Minibinder changes against a DUF402 domain-containing protein

The target is the DUF402 domain-containing protein from Serinibacter salmoneus.

Target sequence: MEWRFCGMFNYRLQSAVPDDRWLGWIDEGEARRRFHVPGERLTLVPPVDEATGIVPFFITVTPREHPSFTVSRQEAVAPGVGVVTSQSWWRHAEEGDRLFQHIAEVWEFGEYNPELPVAAHRAVRRWDAFNNEDGTGRVEEHDLVAKTFTKARRMDVPVADLYLPVPAWGEWESLV

Starting binder: MINIDYYEILEGIENGKYPIEPFDKKLAEEILKDYIPVMQIIHDGYVFTVFYRPEDGSIVILSVPADDYNEDNVVDF

Predicted structure:
């Protein structure tokens, strides 16, 4: 099965935005054109996992001369039904031809209720990490039920583990 | 403590319910005269800082592209 490309992937539909020339499914040639063009939209979509009926992740590109990448990982809550449980933002590092993970976000979901649409299935807790290349950063923990949050500074971000090489076209799994 | 519902704000952002402006230091200083920062949301390639005015419950939002995020282009709260 082949990778697919679109302007925007709607994980609730497990598909590109329907009936839209800009946001819908596109071919590889158009995807390659968009990849370096600021203002364009591009999402890299791996093959559906046959066991779950969902894609295990998708990669949102921010097109520009040196693109950045957002990796969204899904977990199946039912056959063909997924939720995004983590996102990682990878931008070009200050030095070198490499990417740095400057933002990471993790979601904890409550019990799945199949009597409700997937849009009604909401997270109960969220963690955000904001990382700087100098080893400083911030972690936020949000209790989405209690509607409270805490923030903590970090002076010990393990930055050596937060770099990846810039992928060549088609080497998308190296970001996951 | 001000308890704001994350999903209500996210839905409002998606539906264009709130004024959203690119972050600007002078604009942020003006907003802080009457508004309190209450939440940051990372959505659709942006970091949104949500501001709440206690007097009337209104919401305004400042945005930064997530790729350009750093501590100098958000309100610290």
């Amino acid at each position: 099965m082949e990778w697919r490309f679109c302007g925007m992937f709607n994980y609730r539909l497990q598909s590109a935005v329907p009936d839209d020339r800009w946001l819908g499914w596109i071919d590889e040639g158009e995807a390659r054109r968009r990849f370096h063009v600021p203002g364009e939209r591009l999402t890299l979509v791996p093959p559906v996992d046959e066991a779950t009926g969902i894609v295990p992740f998708f990669i949102t590109v921010t097109p520009r001369e040196h693109p950045s990448f957002t990796v969204s990982r899904q977990e199946a809550v039912a056959p063909g039904v997924g939720v995004v449980t983590s996102q990682s933002w990878w931008r070009h590092a200050e030095e070198g031809d490499r990417l740095f993970q400057h933002i990471a976000e993790v979601w904890e979901f409550g019990e799945y209720n199949p009597e409700l649409p997937v849009a009604a299935h909401r997270a109960v807790r969220r963690w955000d990490a904001f990382n700087n290349e100098d080893g400083t950063g911030r972690v936020e923990e949000h209790d989405l039920v209690a509607k409270t949050f805490t923030k903590a500074r970090r002076m010990d971000v393990p930055v050596a583990d937060l770099y990846l090489p810039v992928p060549a076209w088609g080497e998308w799994e190296s970001l996951v | 403590m001000i308890n704001i519902d994350y999903y209500e704000i996210l839905e409002g952002i998606e539906n264009g319910k709130y004024p959203i402006e690119p972050f600007d230091k002078k604009l942020a200083e003006e907003i802080l005269k009457d508004y309190i920062p209450v939440m940051q949301i990372i959505h659709d390639g942006y970091v949104f800082t949500v501001f709440y005015r206690p007097e009337d419950g209104s919401i305004v939002i400042l945005s930064v592209p997530a790729d350009d995020y750093n501590e100098d282009n958000v309100v610290d709260f």

No experiment stands behind the structures or binding outcomes described here; all are computed predictions.

1. The starting binder is the first template, the design against which a mutant is judged. Its D5 rests on target K147, Q40 hydrogen-bonds to target R138 and through its backbone to R126, and D44 forms a salt bridge with target R41. What do D5→A, Q40→F and D44→W do together? Prediction: Computed affinity is about the same, and the template stays. F40 packs against target F130 and R138, and binder D76 pairs with that arginine, while binder Y69 loses its bond to it. The salt bridges from binder positions 44 and 67 also disappear, so gains and losses may cancel.

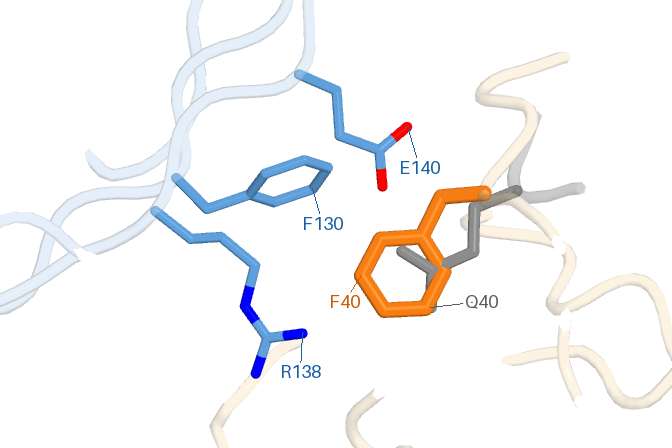
Q40→F beside target F130, R138 and E140, with the old side chain gray, the new one orange and target residues blue. Dashes in these pictures mark polar contacts in a single prediction; the text goes by what most predictions agree on, which may be fewer bonds.

2. Binder loop residue I4 only grazes target K147. How does I4→F fare? Prediction: The calculation favors it, and this mutant becomes the template. F4 also only grazes K147, so the contacts do not explain the gain.

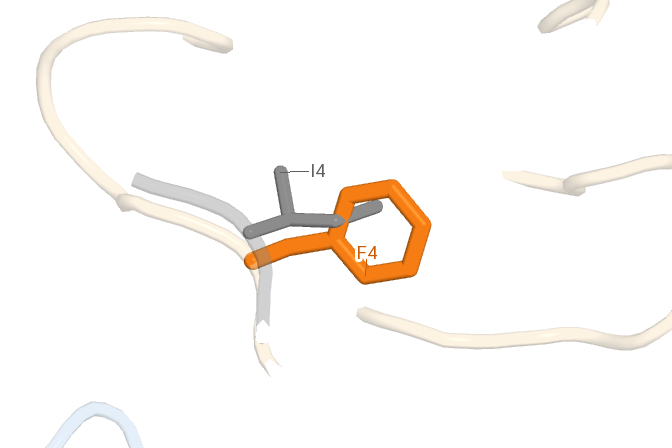
I4→F, with no target residue near enough to draw.

3. Y7, in the binder's first helix, lies against target R122 and hydrogen-bonds to the backbone of target A123. What follows from Y7→V? Prediction: Modelled affinity is far lower, and the binder cannot be placed reliably. Valine probably lacks the reach to cover the arginine, and its side chain cannot hydrogen-bond.

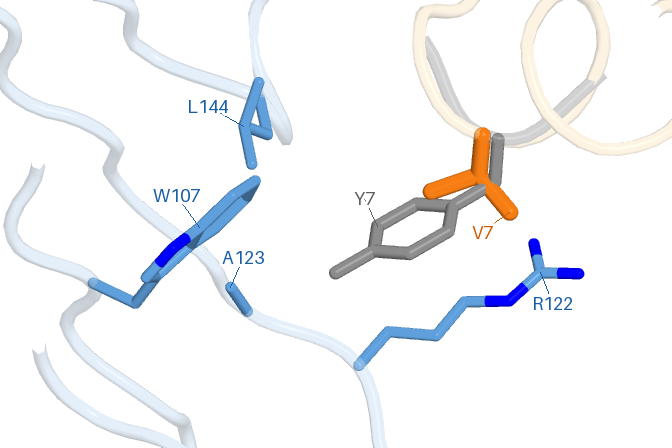
Y7→V overlaid on the template's pose, with target W107, R122, A123 and L144.

4. I42, on the binder's second strand, sits against target W89, E105 and F130. What is the effect of I42→Y? Prediction: The change is strongly disfavored by the calculation. No dependable binding arrangement emerges, perhaps because tyrosine is too bulky for this site.

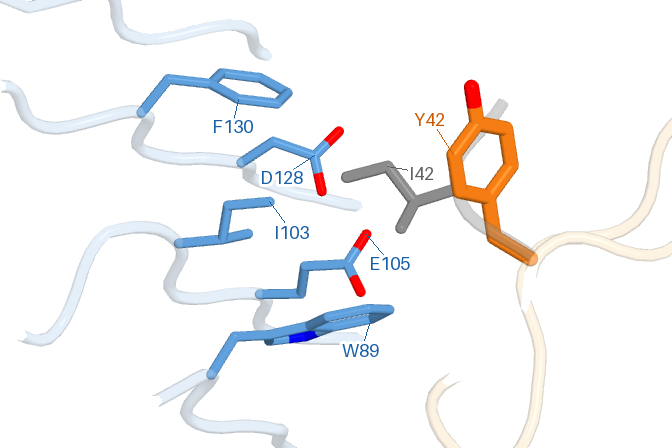
I42→Y among target W89, I103, E105, D128 and F130.

5. Binder Y7 contacts target R122 and bonds to the A123 backbone. What happens with Y7→F, which keeps the ring and removes the hydroxyl? Prediction: It is expected to hurt binding greatly. The binder's placement becomes uncertain, suggesting that the hydroxyl's bond helps anchor the helix.

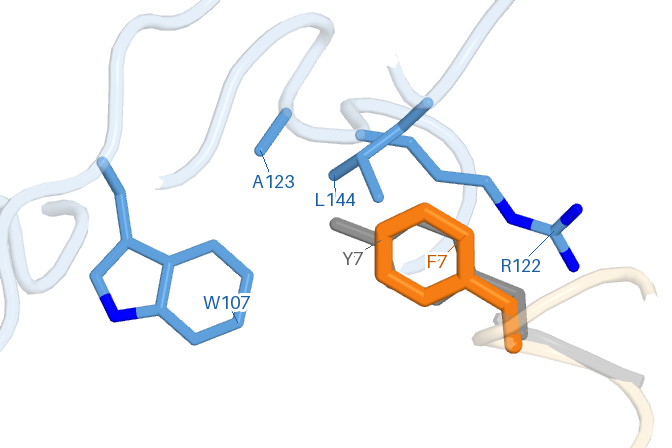
Y7→F near target W107, R122, A123 and L144.

6. V47, on the binder's third strand, brushes target I103. In a binder loop, D67 hydrogen-bonds to target T62, S68 and R91 and pairs with R64, while E71 engages target N132 and R153. How do V47→R, D67→L and E71→D perform? Prediction: Together they are predicted to diminish binding sharply. No reliable complex forms in the model. Leucine cannot supply aspartate's polar side-chain contacts, a plausible cause, though no change is isolated.

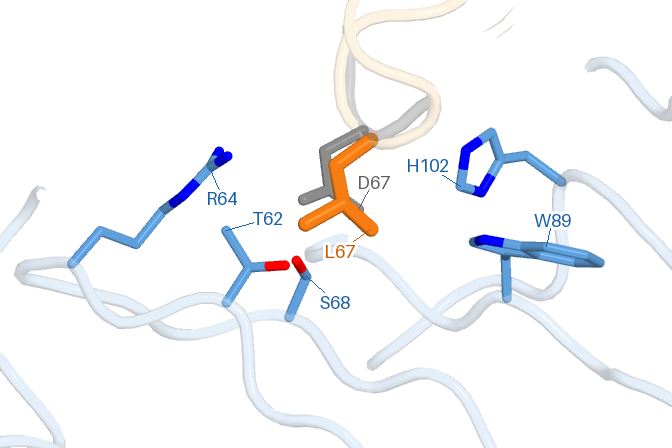
D67→L overlaid on the template's pose, with target T62, R64, S68, W89 and H102.

7. Binder loop residue Y69 packs against target I103 and F130 and hydrogen-bonds to R138 and, through its backbone, R91. What does Y69→F do? Prediction: Computed affinity is much lower. F69 retains target F130 and R91 but loses I103 and R138, so the hydroxyl may help seat the ring.

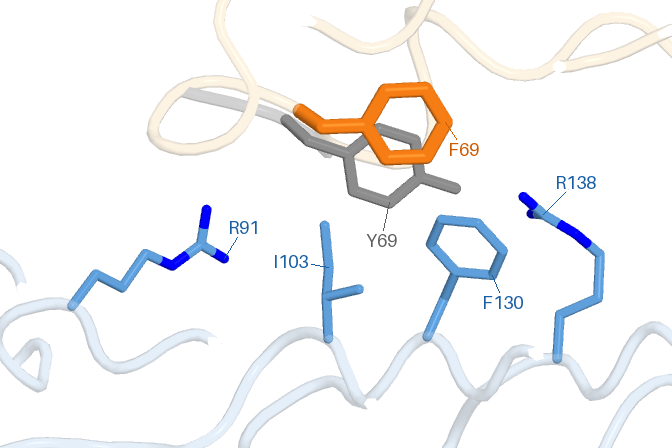
Y69→F with target R91, I103, F130 and R138.

8. On the binder's second strand, Q40 bonds to target R126 and R138. Binder E71 engages target N132 and R153, and terminal F77 lies on target F149 with a backbone bond to K151. What comes of Q40→L, E71→D and F77→Y? Prediction: The set is predicted to boost binding and joins the template. L40 trades target R138 for packing against F130, D71 keeps only N132, and Y77 adds a hydrogen bond to target E140. The new nonpolar contact and hydroxyl could both help, but their shares are unknown.

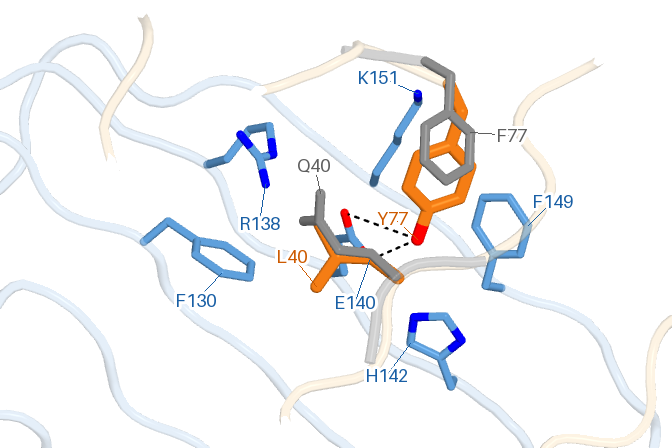
Q40→L and F77→Y with target F130, R138, E140, H142, F149 and K151.

9. Binder I42 still meets target W89, E105 and F130. How does I42→V compare? Prediction: Modelled affinity is lower. Valine touches the same residues but probably fills the space less fully. Taken with the tyrosine mutant, this suggests a site sensitive to size.

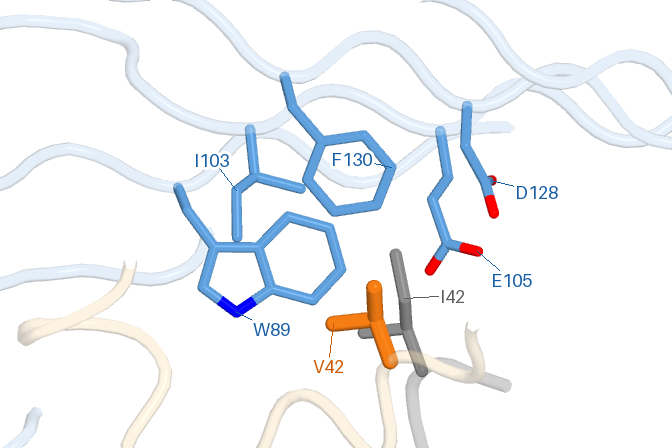
I42→V among target W89, I103, E105, D128 and F130.

10. Binder Y7 bonds to the target's A123 backbone and lies against positively charged R122. What does Y7→E bring? Prediction: The calculation strongly disfavors it. E7 forms a salt bridge with target R122, but that apparently cannot replace the ring packing and backbone bond.

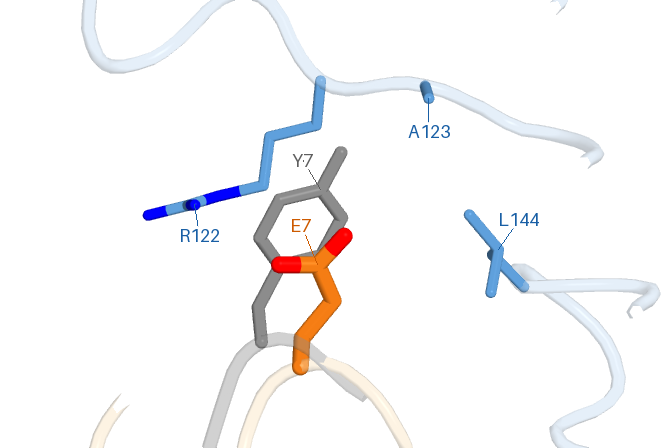
Y7→E beside target R122, A123 and L144.

11. What about Y7→Q, which puts a neutral amide where the binder's tyrosine meets target R122 and A123? Prediction: Expected affinity is far lower. Q7 still leans on target R122 but misses A123, and binder Y69 loses its bond to target R138. A flexible hydrogen-bond donor seems a poor substitute for one held by a ring.

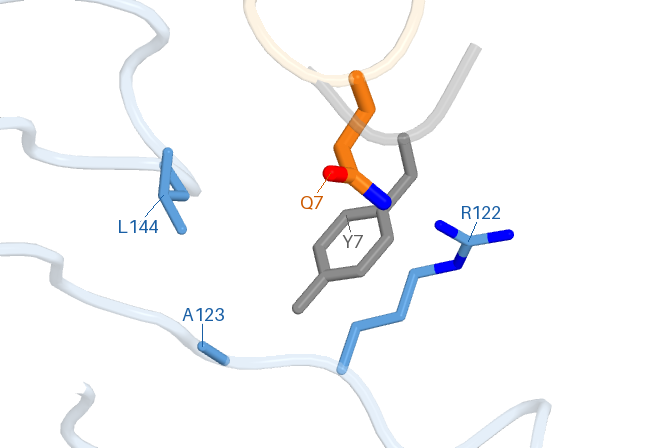
Y7→Q beside target R122, A123 and L144.

12. Binder Y7, Y69 and Y77 hydrogen-bond to target A123, R138 and E140, respectively. What results from Y7→F, Y69→F and Y77→F? Prediction: The combination is expected to hurt. Each ring still touches the target, but those bonds vanish, which likely accounts for the loss. The contacts do not explain why it is milder than with Y7→F or Y69→F alone on the earlier template.

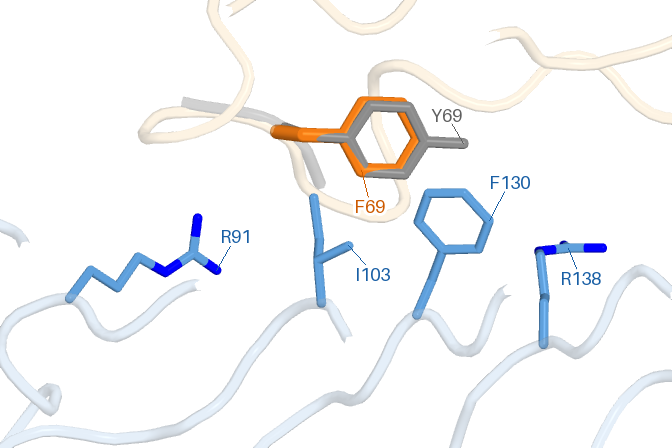
Y69→F with target R91, I103, F130 and R138.

13. Threonine carries a hydroxyl, as does binder Y7, which contacts target R122 and A123. How does Y7→T fare? Prediction: It is predicted to diminish binding greatly. T7 scarcely reaches R122 and makes no bond to A123, suggesting that the hydroxyl needs tyrosine's length.

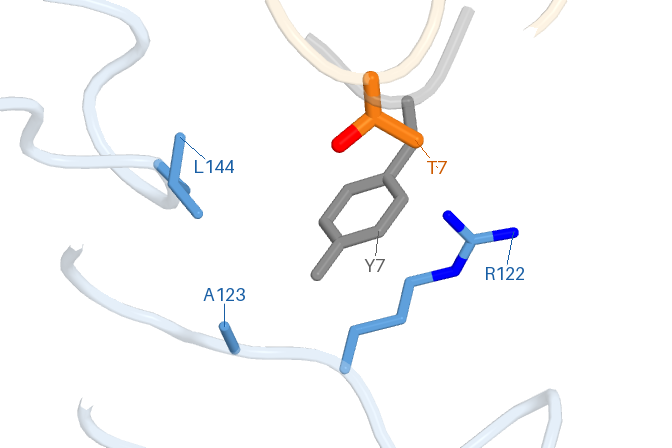
Y7→T beside target R122, A123 and L144.

14. I41, on the binder's second strand, makes only glancing contact with target R126. What does I41→Q do? Prediction: Computed affinity is lower. Q41 is equally peripheral, while binder A66 loses contact with target W89. The effect may be indirect, since isoleucine generally supports a strand better than glutamine.

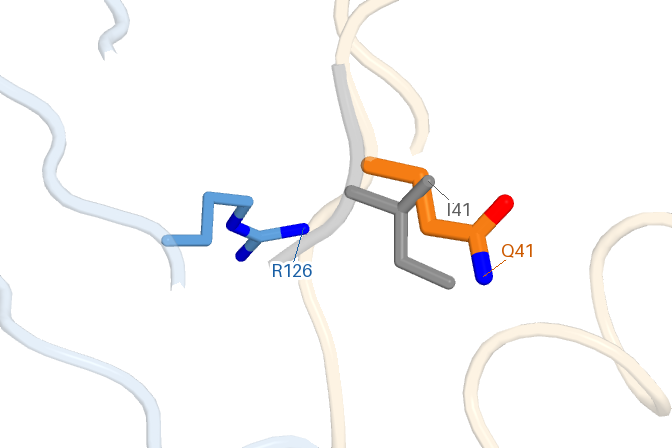
I41→Q near target R126.

15. In the binder's loops, F4 grazes target K147, D67 bonds to target T62, S68 and R91, and D71 bonds to target N132. What follows from F4→L, D67→H and D71→S? Prediction: This mutant is disfavored by the calculation. L4 and S71 preserve the old contacts, whereas H67 exchanges target T62 and S68 for R64. Binder I42, A66 and Y69 also lose some packing. Position 67 is a likely contributor, though it is not tested alone.

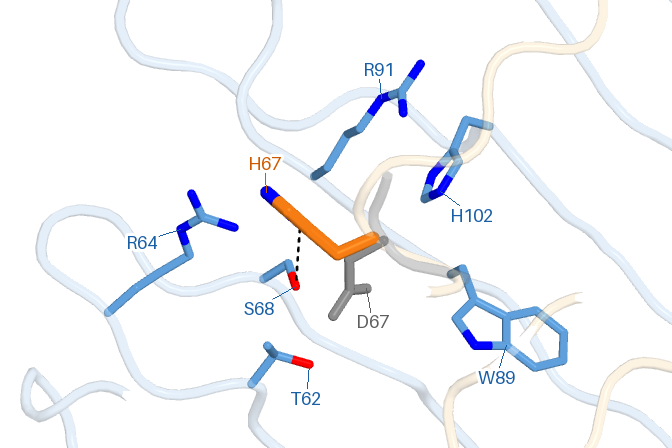
D67→H with target T62, R64, S68, W89, R91 and H102.

16. Binder loop residue N3 lightly touches target A146 and K147. What is the effect of N3→E? Prediction: Modelled affinity is essentially unchanged, and the template stays. E3 rests against K147 without forming a salt bridge, which may be why the charge adds little.

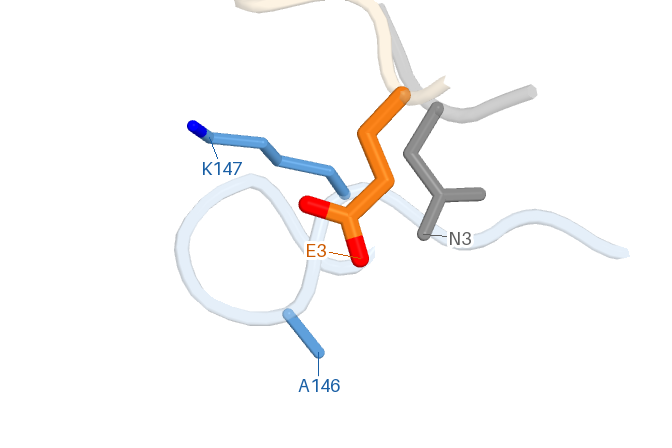
N3→E near target A146 and K147.

17. Binder loop residue V74 just brushes target R138. How does V74→D perform? Prediction: Computed affinity is higher, and the mutant becomes the template. D74 forms salt bridges with target R138, K151 and R153, and binder D71 also pairs with R153. This positive cluster apparently outweighs repulsion from nearby target E140.

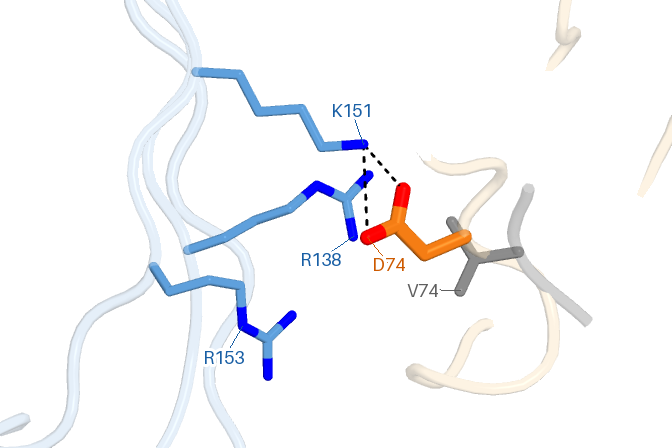
V74→D with target R138, K151 and R153.

18. Binder V47 and D76 skim target I103 and K151, respectively, while Y77 bonds to target E140 and lies against F149 and K151. What do V47→R, D76→S and Y77→M do? Prediction: They are expected to hurt severely, and the model finds no trustworthy placement. Losing the tyrosine may matter, as may V47→R, shared with mutant 6, but neither is isolated.

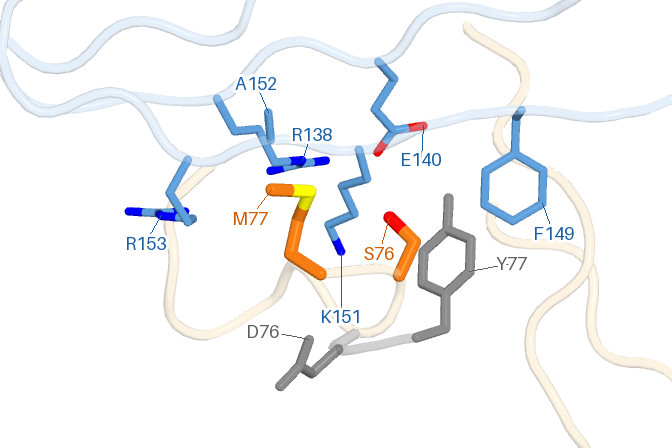
Y77→M and D76→S overlaid on the template's pose, with target R138, E140, F149, K151, A152 and R153.

The best design overall is mutant 17, which carries I4→F, Q40→L, E71→D, V74→D and F77→Y. Its predicted affinity is far higher than the starting binder's, and its interface is modelled with confidence.

Final binder: MINFDYYEILEGIENGKYPIEPFDKKLAEEILKDYIPVMLIIHDGYVFTVFYRPEDGSIVILSVPADDYNDDNDVDY

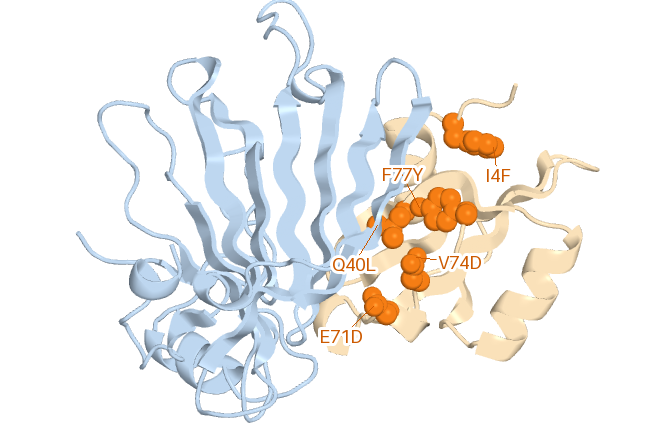
The final complex, with the target pale blue, the binder pale orange and side chains that differ from the start as orange spheres.

For this target, the predictions favor tyrosine at binder position 7, reaching target R122 and the A123 backbone, and at position 69, reaching target F130 and R138. They favor isoleucine at binder position 42, against target W89 and F130, and aspartate at 74, facing target R138, K151 and R153. Binder F4 and I41 are also preferred, despite little direct contact.

Support for other binder positions comes only from combined changes: aspartate at 67 for target T62 and S68, leucine at 40 for target F130, aspartate at 71 for target N132 and R153, and tyrosine at 77 for target E140 and F149. The calculations argue against shortening binder Y7, removing the hydroxyl from Y7 or Y69, resizing I42 or putting glutamine at 41. More tentatively, they also argue against replacing binder D67 or placing arginine at 47.